# Reading a nanobody interface on a bacterial helical protein

The target is Group-specific protein from *Bacillus cereus*, possibly one domain of it. The binder is a nanobody, a single antibody domain that grips mainly through three loops, CDR1, CDR2 and CDR3. Residues are numbered sequentially along each chain shown.

Target sequence: MNKSLSDSSNQLLQEIDRKMSIIESMLILRYISGYVPIEEAYEVHQMLLEVFQLLLMLQHESKMASLAKGLSLQLQTIQEAYTRIIR

Starting nanobody: QVQLQESGGGLVQAGDSLRLSCAASGRTFGIKQVGWFRQAPGKEREFVAGIFWRGDNTHYADFVKGRFTISRDNVKNTVYLQMNSLKPEDTAVYYCAASKKYIFFGGPDDIAYWGQGTQVTVSS

The predicted pose of the binder on its target:
């Protein structure tokens, strides 16, 4: 954890990292299988929405604005890759 | 194991440009981000720029906004830092770093792998 940040900011960053890692892991699995179960598609969608909301919260901290923007673009890239698999 | 090798440092004059390279070799599976840190004499190592391994999205420290550009060649597994309009204050050892996390967490404690560093010296 970064000791120069508040506990809530560190918790937010850890949660974002954890959820993005889960989403990417599910993407890799779907790339291999070529199929997305309906329950998992719903779960990924809900997780994407949740992470975008967490990133909006991160943007309110001026020190984190550039990082939040970069992570938001990265999450969009992951989302687009997921959408291509579902076709 | 990931090995990082920087190159491209040197002595330049204020206003000059310089391009640093970081070649990554070994087992890069799981790397989420590669970036650059720098350490000036008597100062702590500080974040400069990062690029996400999947999709090439980038982010920068506030102090380098508009002057430095990070990029990647996926075929060569090489990350570049183009440094323009260099100032004496940019004098530092520049380190390439790779992380298994999407976030460096604001410091070197979150880095999984470090290069040996390359010296950049900007004279006035």
């Amino acid at each position: 954890m970064n000791k120069s940040l508040s506990d809530s900011s560190n918790q937010l960053l850890q949660e974002i990292d954890r959820k993005m890692s889960i989403i990417e892991s599910m993407l890799i699995l779907r790339y291999i299988s070529g199929y997305v179960p309906i329950e998992e598609a719903y779960e990924v969608h809900q997780m994407l929405l949740e992470v975008f909301q967490l990133l909006l919260m991160l943007q309110h901290e001026s020190k984190m604005a550039s990082l939040a923007k970069g992570l938001s673009l990265q999450l969009q890239t992951i989302q687009e890759a997921y959408t291509r698999i579902i076709r | 194991q990931v090995q990082l090798q920087e190159s491209g440092g040197g002595l330049v004059q204020a206003g000059d440009s310089l391009r640093l390279s970081c070649a990554a070799s070994g087992r890069t599976f799981g790397i989420k981000q590669v970036g650059w840190f720098r350490q000036a004499p008597g100062k702590e190592r500080e974040f400069v720029a990062g690029i996400f391994w999947r999709g090439d999205n980038t982010h920068y420290a506030d102090f380098v906004k508009g002057r430095f550009t990070i990029s990647r060649d996926n075929v060569k597994n090489t990350v570049y830092l183009q440094m323009n309009s260099l100032k004496p204050e940019d004098t530092a050892v520049y380190y390439c770093a790779a992380s298994k996390k999407y976030i460096f967490f604001g410091g070197p404690d979150d880095i999984a792998y470090w290069g040996q560093g390359t010296q950049v010296t900007v004279s006035s």

## The site and the starting grip

The site is mostly helical. One stretch runs from Leu13 to Glu24 and another from Lys63 to Ile78, with Asn2 and Leu5 in loops nearby. It mixes greasy side chains (Leu13, Met20, Leu67, Leu71) with polar and charged ones (Asp17, Glu24, Gln74).

In the starting nanobody, Lys32 in CDR1 and Arg54 in CDR2 formed salt bridges with the target's Glu24. CDR2 also laid Phe52 over Gly70, Leu71 and Gln74, while Asn57 hydrogen-bonded around Leu73, Gln74 and Thr77. In CDR3, Ile103 and Phe105 both touched Leu13.

Both the structures and the effects on binding described here were computed; treat them as sensible estimates, not laboratory findings.

## CDR3 along the Asp17 helix

The first design combined Tyr102→Trp with Gly106→Tyr, and is predicted to boost binding; it became the incumbent. Tyr102 had packed on the target's Met20 and Gln74 and hydrogen-bonded to Glu24. Trp102 gave up that hydrogen bond but packed on Met20, Glu24, Gln74 and Ile78, while its backbone kept a hydrogen bond to Asp17. Tyr106 added packing on Asn2, which Gly106 had hardly reached. Larger aromatic surface probably helped, though the two replacements were not separated. The gain came despite Asn57 losing its hydrogen bonds.

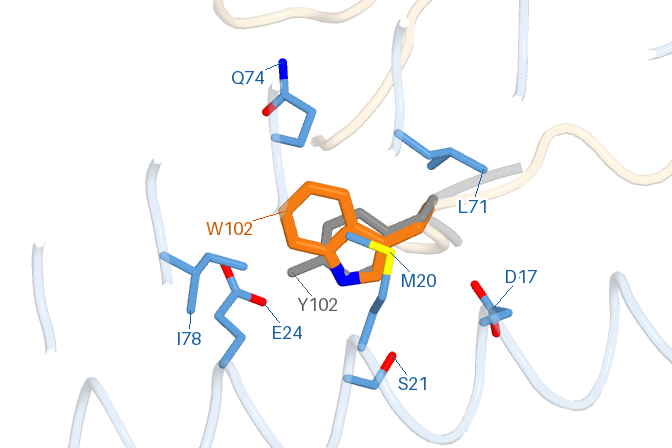
Tyr102→Trp, with the old side chain in gray, the new one in orange and target residues including Asp17, Met20, Glu24 and Gln74 in blue. These views use one predicted model apiece and draw its polar contacts as dashes; the discussion ignores those that don't recur across predictions.

The next design carried Lys101→Leu and Asp109→Ser, and is predicted to leave binding about level, so the incumbent stayed. Leu101 packed on the target's Asp17, just as Lys101 had. Residue 109 had no steady target contact before or after. Elsewhere, small gains and losses offset one another, including a new Asn57 hydrogen bond to Gln74 and a lost backbone hydrogen bond from Ile103 to Asp17.

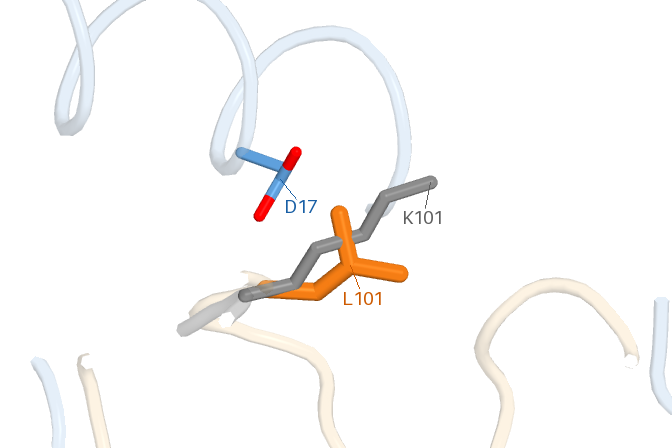
Lys101→Leu beside the target's Asp17.

Ile103→Val was then tried together with Lys101→Leu and Asp109→Ser. Again binding is predicted to be little changed, and the incumbent was kept. Val103 still packed on the target's Leu13 and Asp17 but lost Leu71 and the backbone hydrogen bond to Asp17, while Asn57 gained hydrogen bonds to Gln74 and the backbone of Leu73. Valine is slightly smaller than isoleucine but just as greasy, which may be why the swap was tolerated.

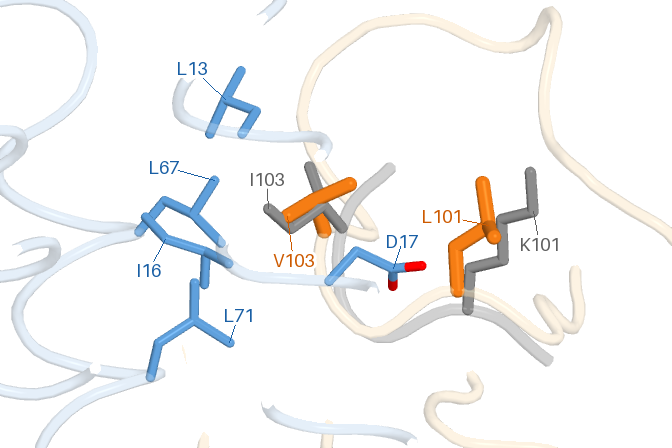
Ile103→Val and Lys101→Leu, with the target's Leu13, Ile16, Asp17, Leu67 and Leu71.

Another design replaced three CDR3 residues, Trp102→Met, Phe105→Leu and Tyr106→Ser. It is predicted to diminish binding, and was not carried forward. The binder settled in a different pose. Met102 packed on the target's Asp17 and Leu71, whereas Trp102 had covered Met20, Glu24, Gln74 and Ile78. Leu105 lost Phe105's packing on Leu13 and Gln14, and Ser106 lost the contact with Asn2. Losing three aromatic rings at once plausibly weakened the grip, but no single replacement can be blamed.

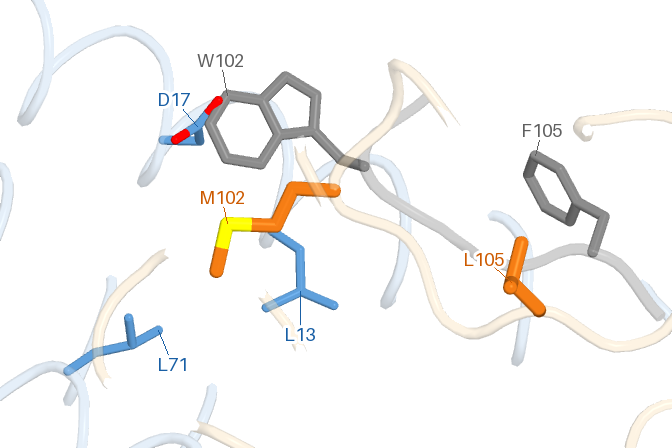
Trp102→Met and Phe105→Leu near the target's Leu13, Asp17 and Leu71, with the old binder laid onto the new pose.

## From CDR2 to the Asn2 end of CDR3

A design with Phe52→Thr, Trp102→Ser and Phe105→Gln is predicted to diminish binding greatly, so the incumbent remained. The model could not settle on a placement, so the new contacts are unknown. The old ones were substantial: Phe52 on the target's Gly70, Leu71 and Gln74, Trp102 around Met20, and Phe105 on Leu13 and Gln14. Small or polar side chains offer much less surface for that packing, a likely reason for the drop.

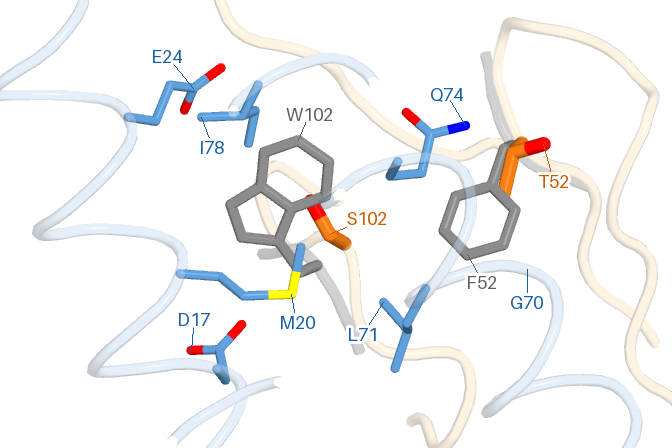
Phe52→Thr and Trp102→Ser laid onto the earlier pose, with target residues including Met20, Gly70, Leu71 and Gln74.

Phe105→Pro came next, alongside Lys101→Leu and Asp109→Ser. This design is predicted to boost binding by a large margin, and it became the new incumbent. The other two replacements had made little difference as a pair, which points to Pro105 as the source of the gain in this setting. Its own contacts don't explain it: Phe105 had packed on the target's Leu13 and Gln14, while Pro105 only grazed Asn2. Proline is rigid, so it may have steadied the loop. Around it, Trp102 gained packing on Asp17 and a hydrogen bond to Ser21, and Tyr106 now packed on Leu13, Met64 and Leu67 and hydrogen-bonded to the backbone of Lys63.

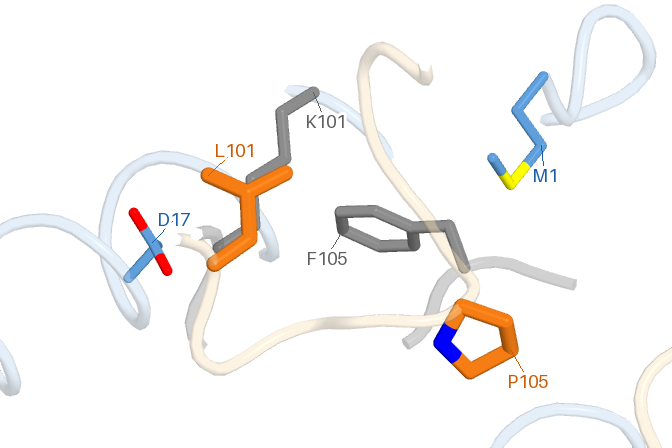
Phe105→Pro and Lys101→Leu with the target's Met1 and Asp17, the old binder laid onto the new pose.

The following design changed two neighbors, Pro105→Ile and Tyr106→Phe, and is predicted to weaken binding severely; the incumbent stood. Phe106 fell back to a slight touch on the target's Asn2, losing Leu13, Met64, Leu67 and the hydrogen bond to Lys63's backbone. Ile105 made no steady contact. Phenylalanine keeps tyrosine's ring but lacks its hydroxyl, so it could not replace the hydrogen bond. The loss of proline may matter too.

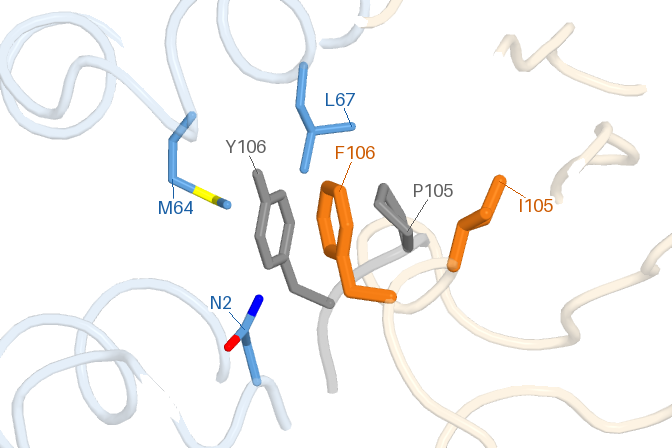
Tyr106→Phe and Pro105→Ile near the target's Asn2, Met64 and Leu67, with the old binder laid onto the new pose.

Two lysines were introduced by Ile103→Lys and Tyr106→Lys. The predicted result is a large loss of binding, and the incumbent was retained. No reliable placement emerged. In the incumbent, Ile103 packed on the target's Leu13 and Asp17, and Tyr106 on Leu13, Met64 and Leu67. Positive charges are poorly suited to such a greasy patch, which probably outweighed any attraction to Asp17.

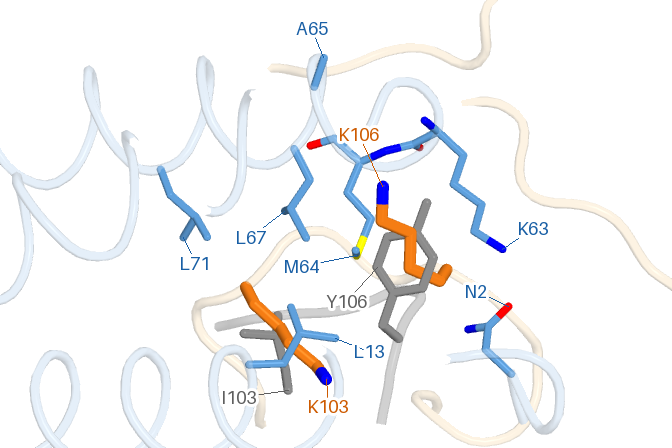
Ile103→Lys and Tyr106→Lys laid onto the earlier pose, with target residues including Leu13, Lys63, Met64 and Leu67.

## CDR2 over Gly70 to Thr77, with CDR3 alongside

Three CDR2 replacements, Phe52→Glu, Asn57→Asp and Thr58→Ile, were made together. Binding is predicted to diminish sharply, and the incumbent held its place. The computed pose was too uncertain to read. Phe52 had packed on the target's Gly70, Leu71 and Gln74; Asn57 had packed on Leu73 and hydrogen-bonded to its backbone, Gln74 and Thr77. A charged glutamate is a poor stand-in for a greasy ring over Leu71, a likely part of the problem.

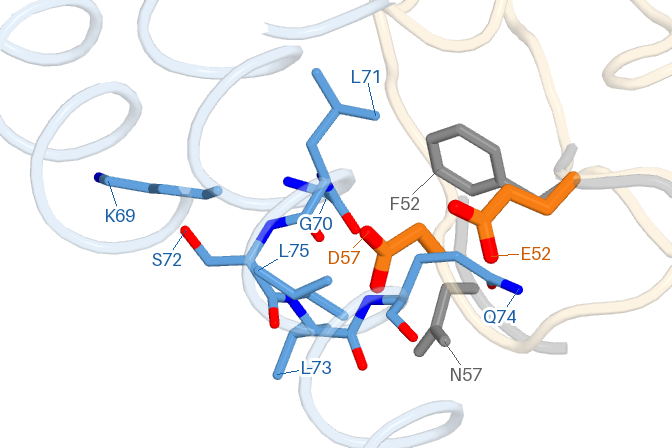
Phe52→Glu and Asn57→Asp laid onto the earlier pose, with target residues including Gly70, Leu71, Leu73 and Gln74.

Gly55→Ser, Ile103→Gln and Phe104→Tyr formed the next design, which is predicted to diminish binding by a wide margin; nothing was carried forward. Its pose was also unresolved. Gly55 and Phe104 had made only marginal contacts, with the target's Gln74 and Leu67 respectively. Ile103 had the firmer role, against Leu13 and Asp17, and polar glutamine probably suits Leu13 less well.

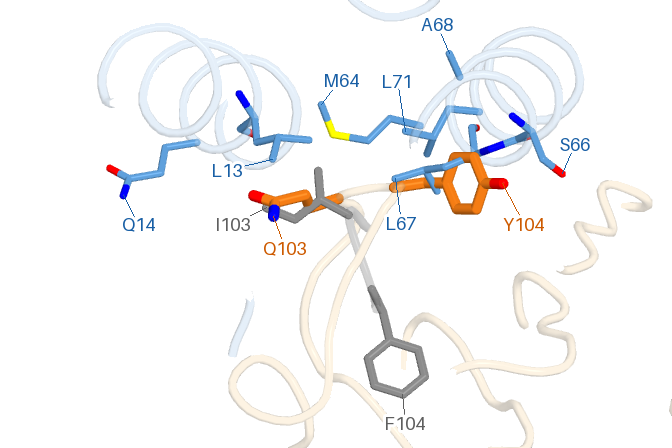
Ile103→Gln and Phe104→Tyr laid onto the earlier pose, with target residues including Leu13, Gln14, Met64 and Leu67.

With Asn57→Pro, Phe104→Leu and Gly107→Asp, binding is again predicted to fall steeply, leaving the incumbent in place. No dependable arrangement was found. Phe104 and Gly107 had only brushed the target's Leu67 and Asn2. Asn57 was the busiest of the three, and proline's side chain cannot form the hydrogen bonds that asparagine made to Gln74, Thr77 and the backbone of Leu73.

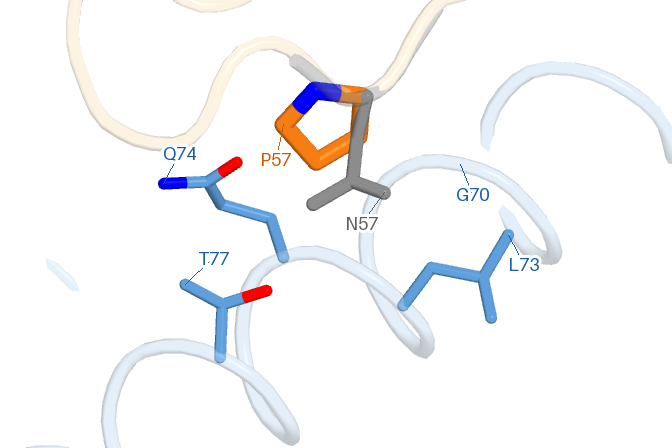
Asn57→Pro laid onto the earlier pose, with the target's Gly70, Leu73, Gln74 and Thr77.

## Trp102 and its neighbors

Trp102→Phe was paired with Tyr106→Met. This design is predicted to diminish binding greatly, and the incumbent was unchanged. The binder shifted to another pose, where Phe102 packed on the target's Leu13, Asp17 and Leu71, and Met106 made no steady contact. Gone were Trp102's hydrogen bond to Ser21 and its packing on Met20, Ser21, Glu24 and Gln74. Phenylalanine is smaller and has no polar group for such a bond, which may have contributed.

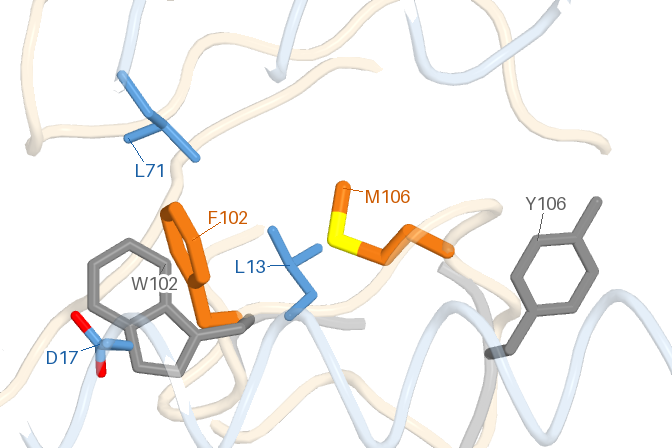
Trp102→Phe and Tyr106→Met near the target's Leu13, Asp17 and Leu71, with the old binder laid onto the new pose.

Next came Asn57→Ser, Leu101→Lys and Trp102→Tyr, a set predicted to cost much of the binding; the incumbent survived. Lys101 still packed on the target's Asp17. Tyr102 kept the backbone hydrogen bond to Asp17 and gained one to Glu24, but packed only on Met20. Ser57 packed on Gly70 and lost every hydrogen bond Asn57 had made. Smaller side chains at 57 and 102 probably left more of the site uncovered.

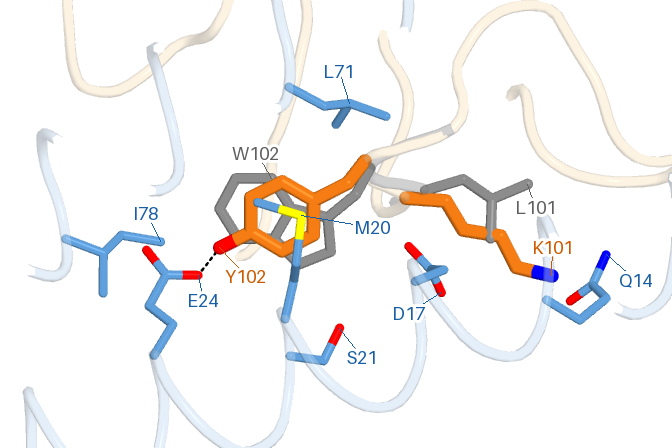
Trp102→Tyr and Leu101→Lys, with target residues including Asp17, Met20, Ser21 and Glu24.

Gln33→Ile in CDR1 joined Asn57→Tyr and His59→Leu in CDR2. The design is predicted to bind far less well, so it was set aside. Its placement could not be trusted. Gln33 had barely met the target's Leu67, while His59 had packed on Ser66 and Leu67. Asn57 again had the most to lose, and bulky tyrosine may not fit where the smaller asparagine sat.

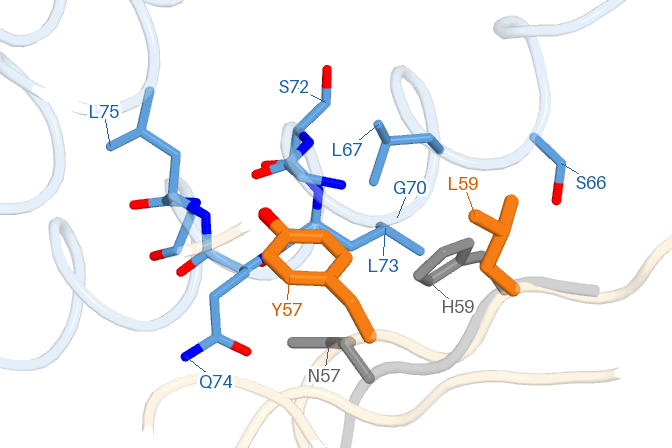
Asn57→Tyr and His59→Leu laid onto the earlier pose, with target residues including Ser66, Leu67, Leu73 and Gln74.

Phe52→Pro and Ile103→Glu made up another design, predicted to diminish binding heavily; the incumbent carried on. The model gave no clear pose. Phe52's packing on the target's Gly70, Leu71 and Gln74 was at stake, as was Ile103's on Leu13 and Asp17. Glutamate's negative charge would be unwelcome beside Asp17, which is also negative.

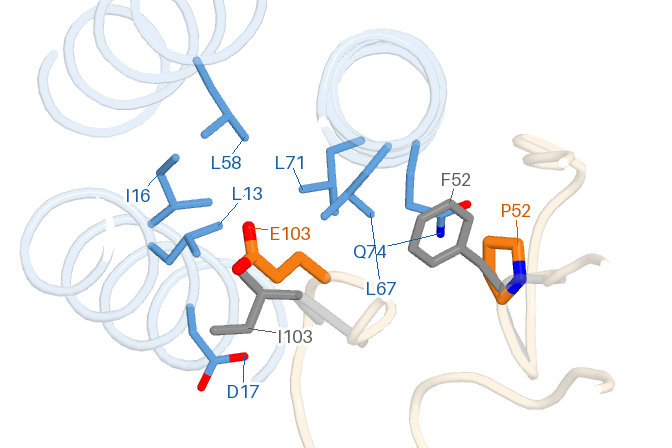
Ile103→Glu and Phe52→Pro laid onto the earlier pose, with target residues including Leu13, Asp17, Leu71 and Gln74.

## Arg54, Tyr106 and the rest of CDR3

Arg54→Ser and Tyr106→Leu were tested as a pair. A large drop in binding is predicted, and neither replacement was kept. The new contacts could not be resolved. Arg54 had formed a salt bridge with the target's Glu24 and a backbone hydrogen bond to Gln74. Serine has no charge to pair with Glu24, a probable contributor alongside the loss of Tyr106.

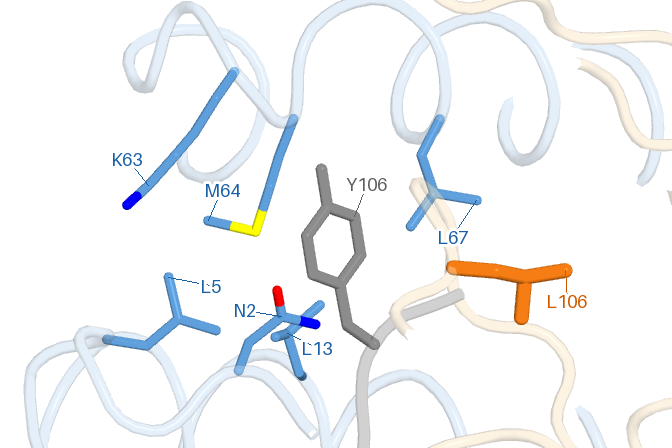
Tyr106→Leu laid onto the earlier pose, with target residues including Leu13, Lys63, Met64 and Leu67.

Pro105→Phe and Tyr106→Gly gave a design predicted to diminish binding very substantially, and the incumbent persisted. Phe105 did pack on the target's Leu67, as did Ile103, but Gly106 made no steady contact. Contacts also disappeared between His59 and Ser66, Trp102 and Leu71, and Ile103 and Asp17. Glycine has no side chain to fill Tyr106's place, and the added phenylalanine evidently did not compensate.

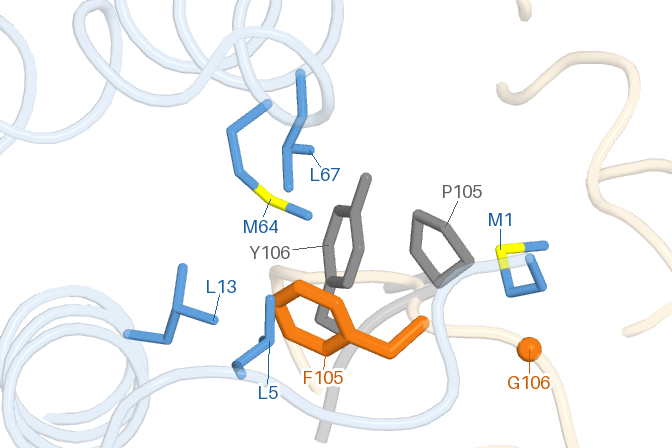
Tyr106→Gly and Pro105→Phe near target residues including Leu13, Met64 and Leu67, with the old binder laid onto the new pose.

Asn57→Arg, Phe104→Pro and Tyr106→Asp were combined in a design that is predicted to diminish binding drastically. The incumbent was not displaced. No trustworthy pose was available. Asn57's hydrogen bonds and Tyr106's packing on the target's Leu13, Met64 and Leu67 were both exposed to change. A charged aspartate is ill suited to that greasy patch, a plausible part of the loss.

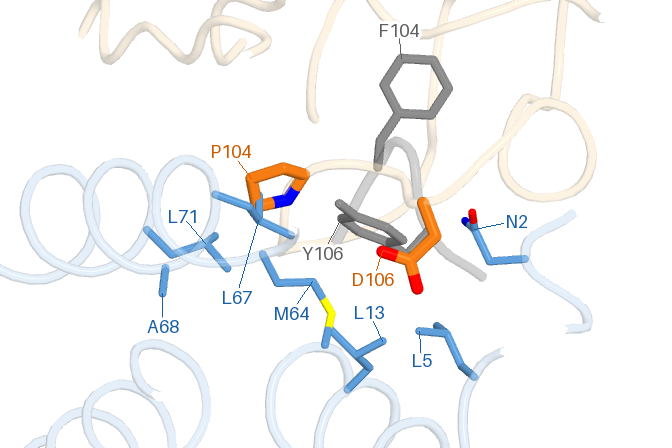
Tyr106→Asp and Phe104→Pro laid onto the earlier pose, with target residues including Leu13, Met64, Leu67 and Leu71.

## The best design

The overall best is the design that brought in Leu101, Pro105 and Ser109 on top of Trp102 and Tyr106. Its binding is predicted to be far stronger than the starting nanobody's, and its modelled interface is confident.

Final nanobody: QVQLQESGGGLVQAGDSLRLSCAASGRTFGIKQVGWFRQAPGKEREFVAGIFWRGDNTHYADFVKGRFTISRDNVKNTVYLQMNSLKPEDTAVYYCAASKLWIFPYGPSDIAYWGQGTQVTVSS

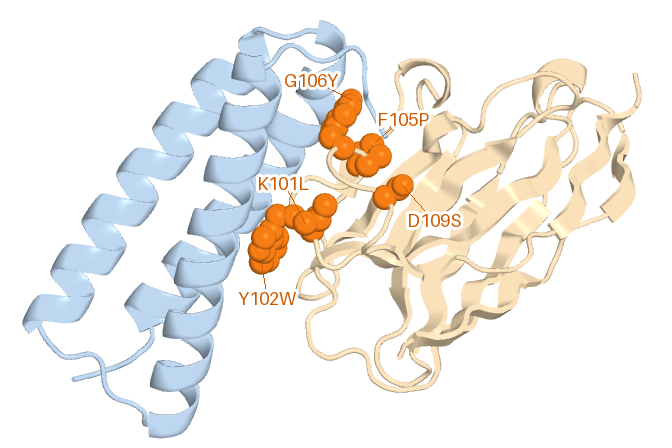
The whole final complex, with the target in pale blue, the binder in pale orange and the side chains that differ from the start as orange spheres.

## What this target wants from a binder

The predictions favor a large aromatic at binder position 102, with tryptophan best among those tried. It covers the target's Met20, Glu24 and Gln74 while its backbone holds Asp17. Position 106 favors tyrosine, which combines a ring for Leu13, Met64 and Leu67 with a hydrogen bond to Lys63's backbone. Phenylalanine, leucine, methionine, glycine and charged residues all appeared there in much weaker designs, though always with other replacements.

Position 103 favors a greasy, branched side chain against Leu13. Isoleucine and valine looked similar in an earlier incumbent, whereas designs with lysine, glutamine or glutamate fared badly. Proline at 105 has the clearest support of any single replacement, even though its contacts leave the reason open. Position 101 seems more forgiving, since leucine and lysine both pack on Asp17.

In CDR2, the predictions favor keeping Phe52 for its flat, greasy cover over Gly70 and Leu71, and Asn57 for its compact size and several hydrogen bonds. Arg54, and Lys32 in CDR1, supply positive charge for Glu24; Arg54 was replaced only once, in company, and Lys32 never, so their importance is inferred mainly from contacts.

What to avoid is charge against the Leu13, Met64 and Leu67 patch, negative charge near Asp17, and small side chains where broad aromatic cover is needed. Most of these warnings come from combined replacements, so they are best read as strong hints rather than verdicts on single residues.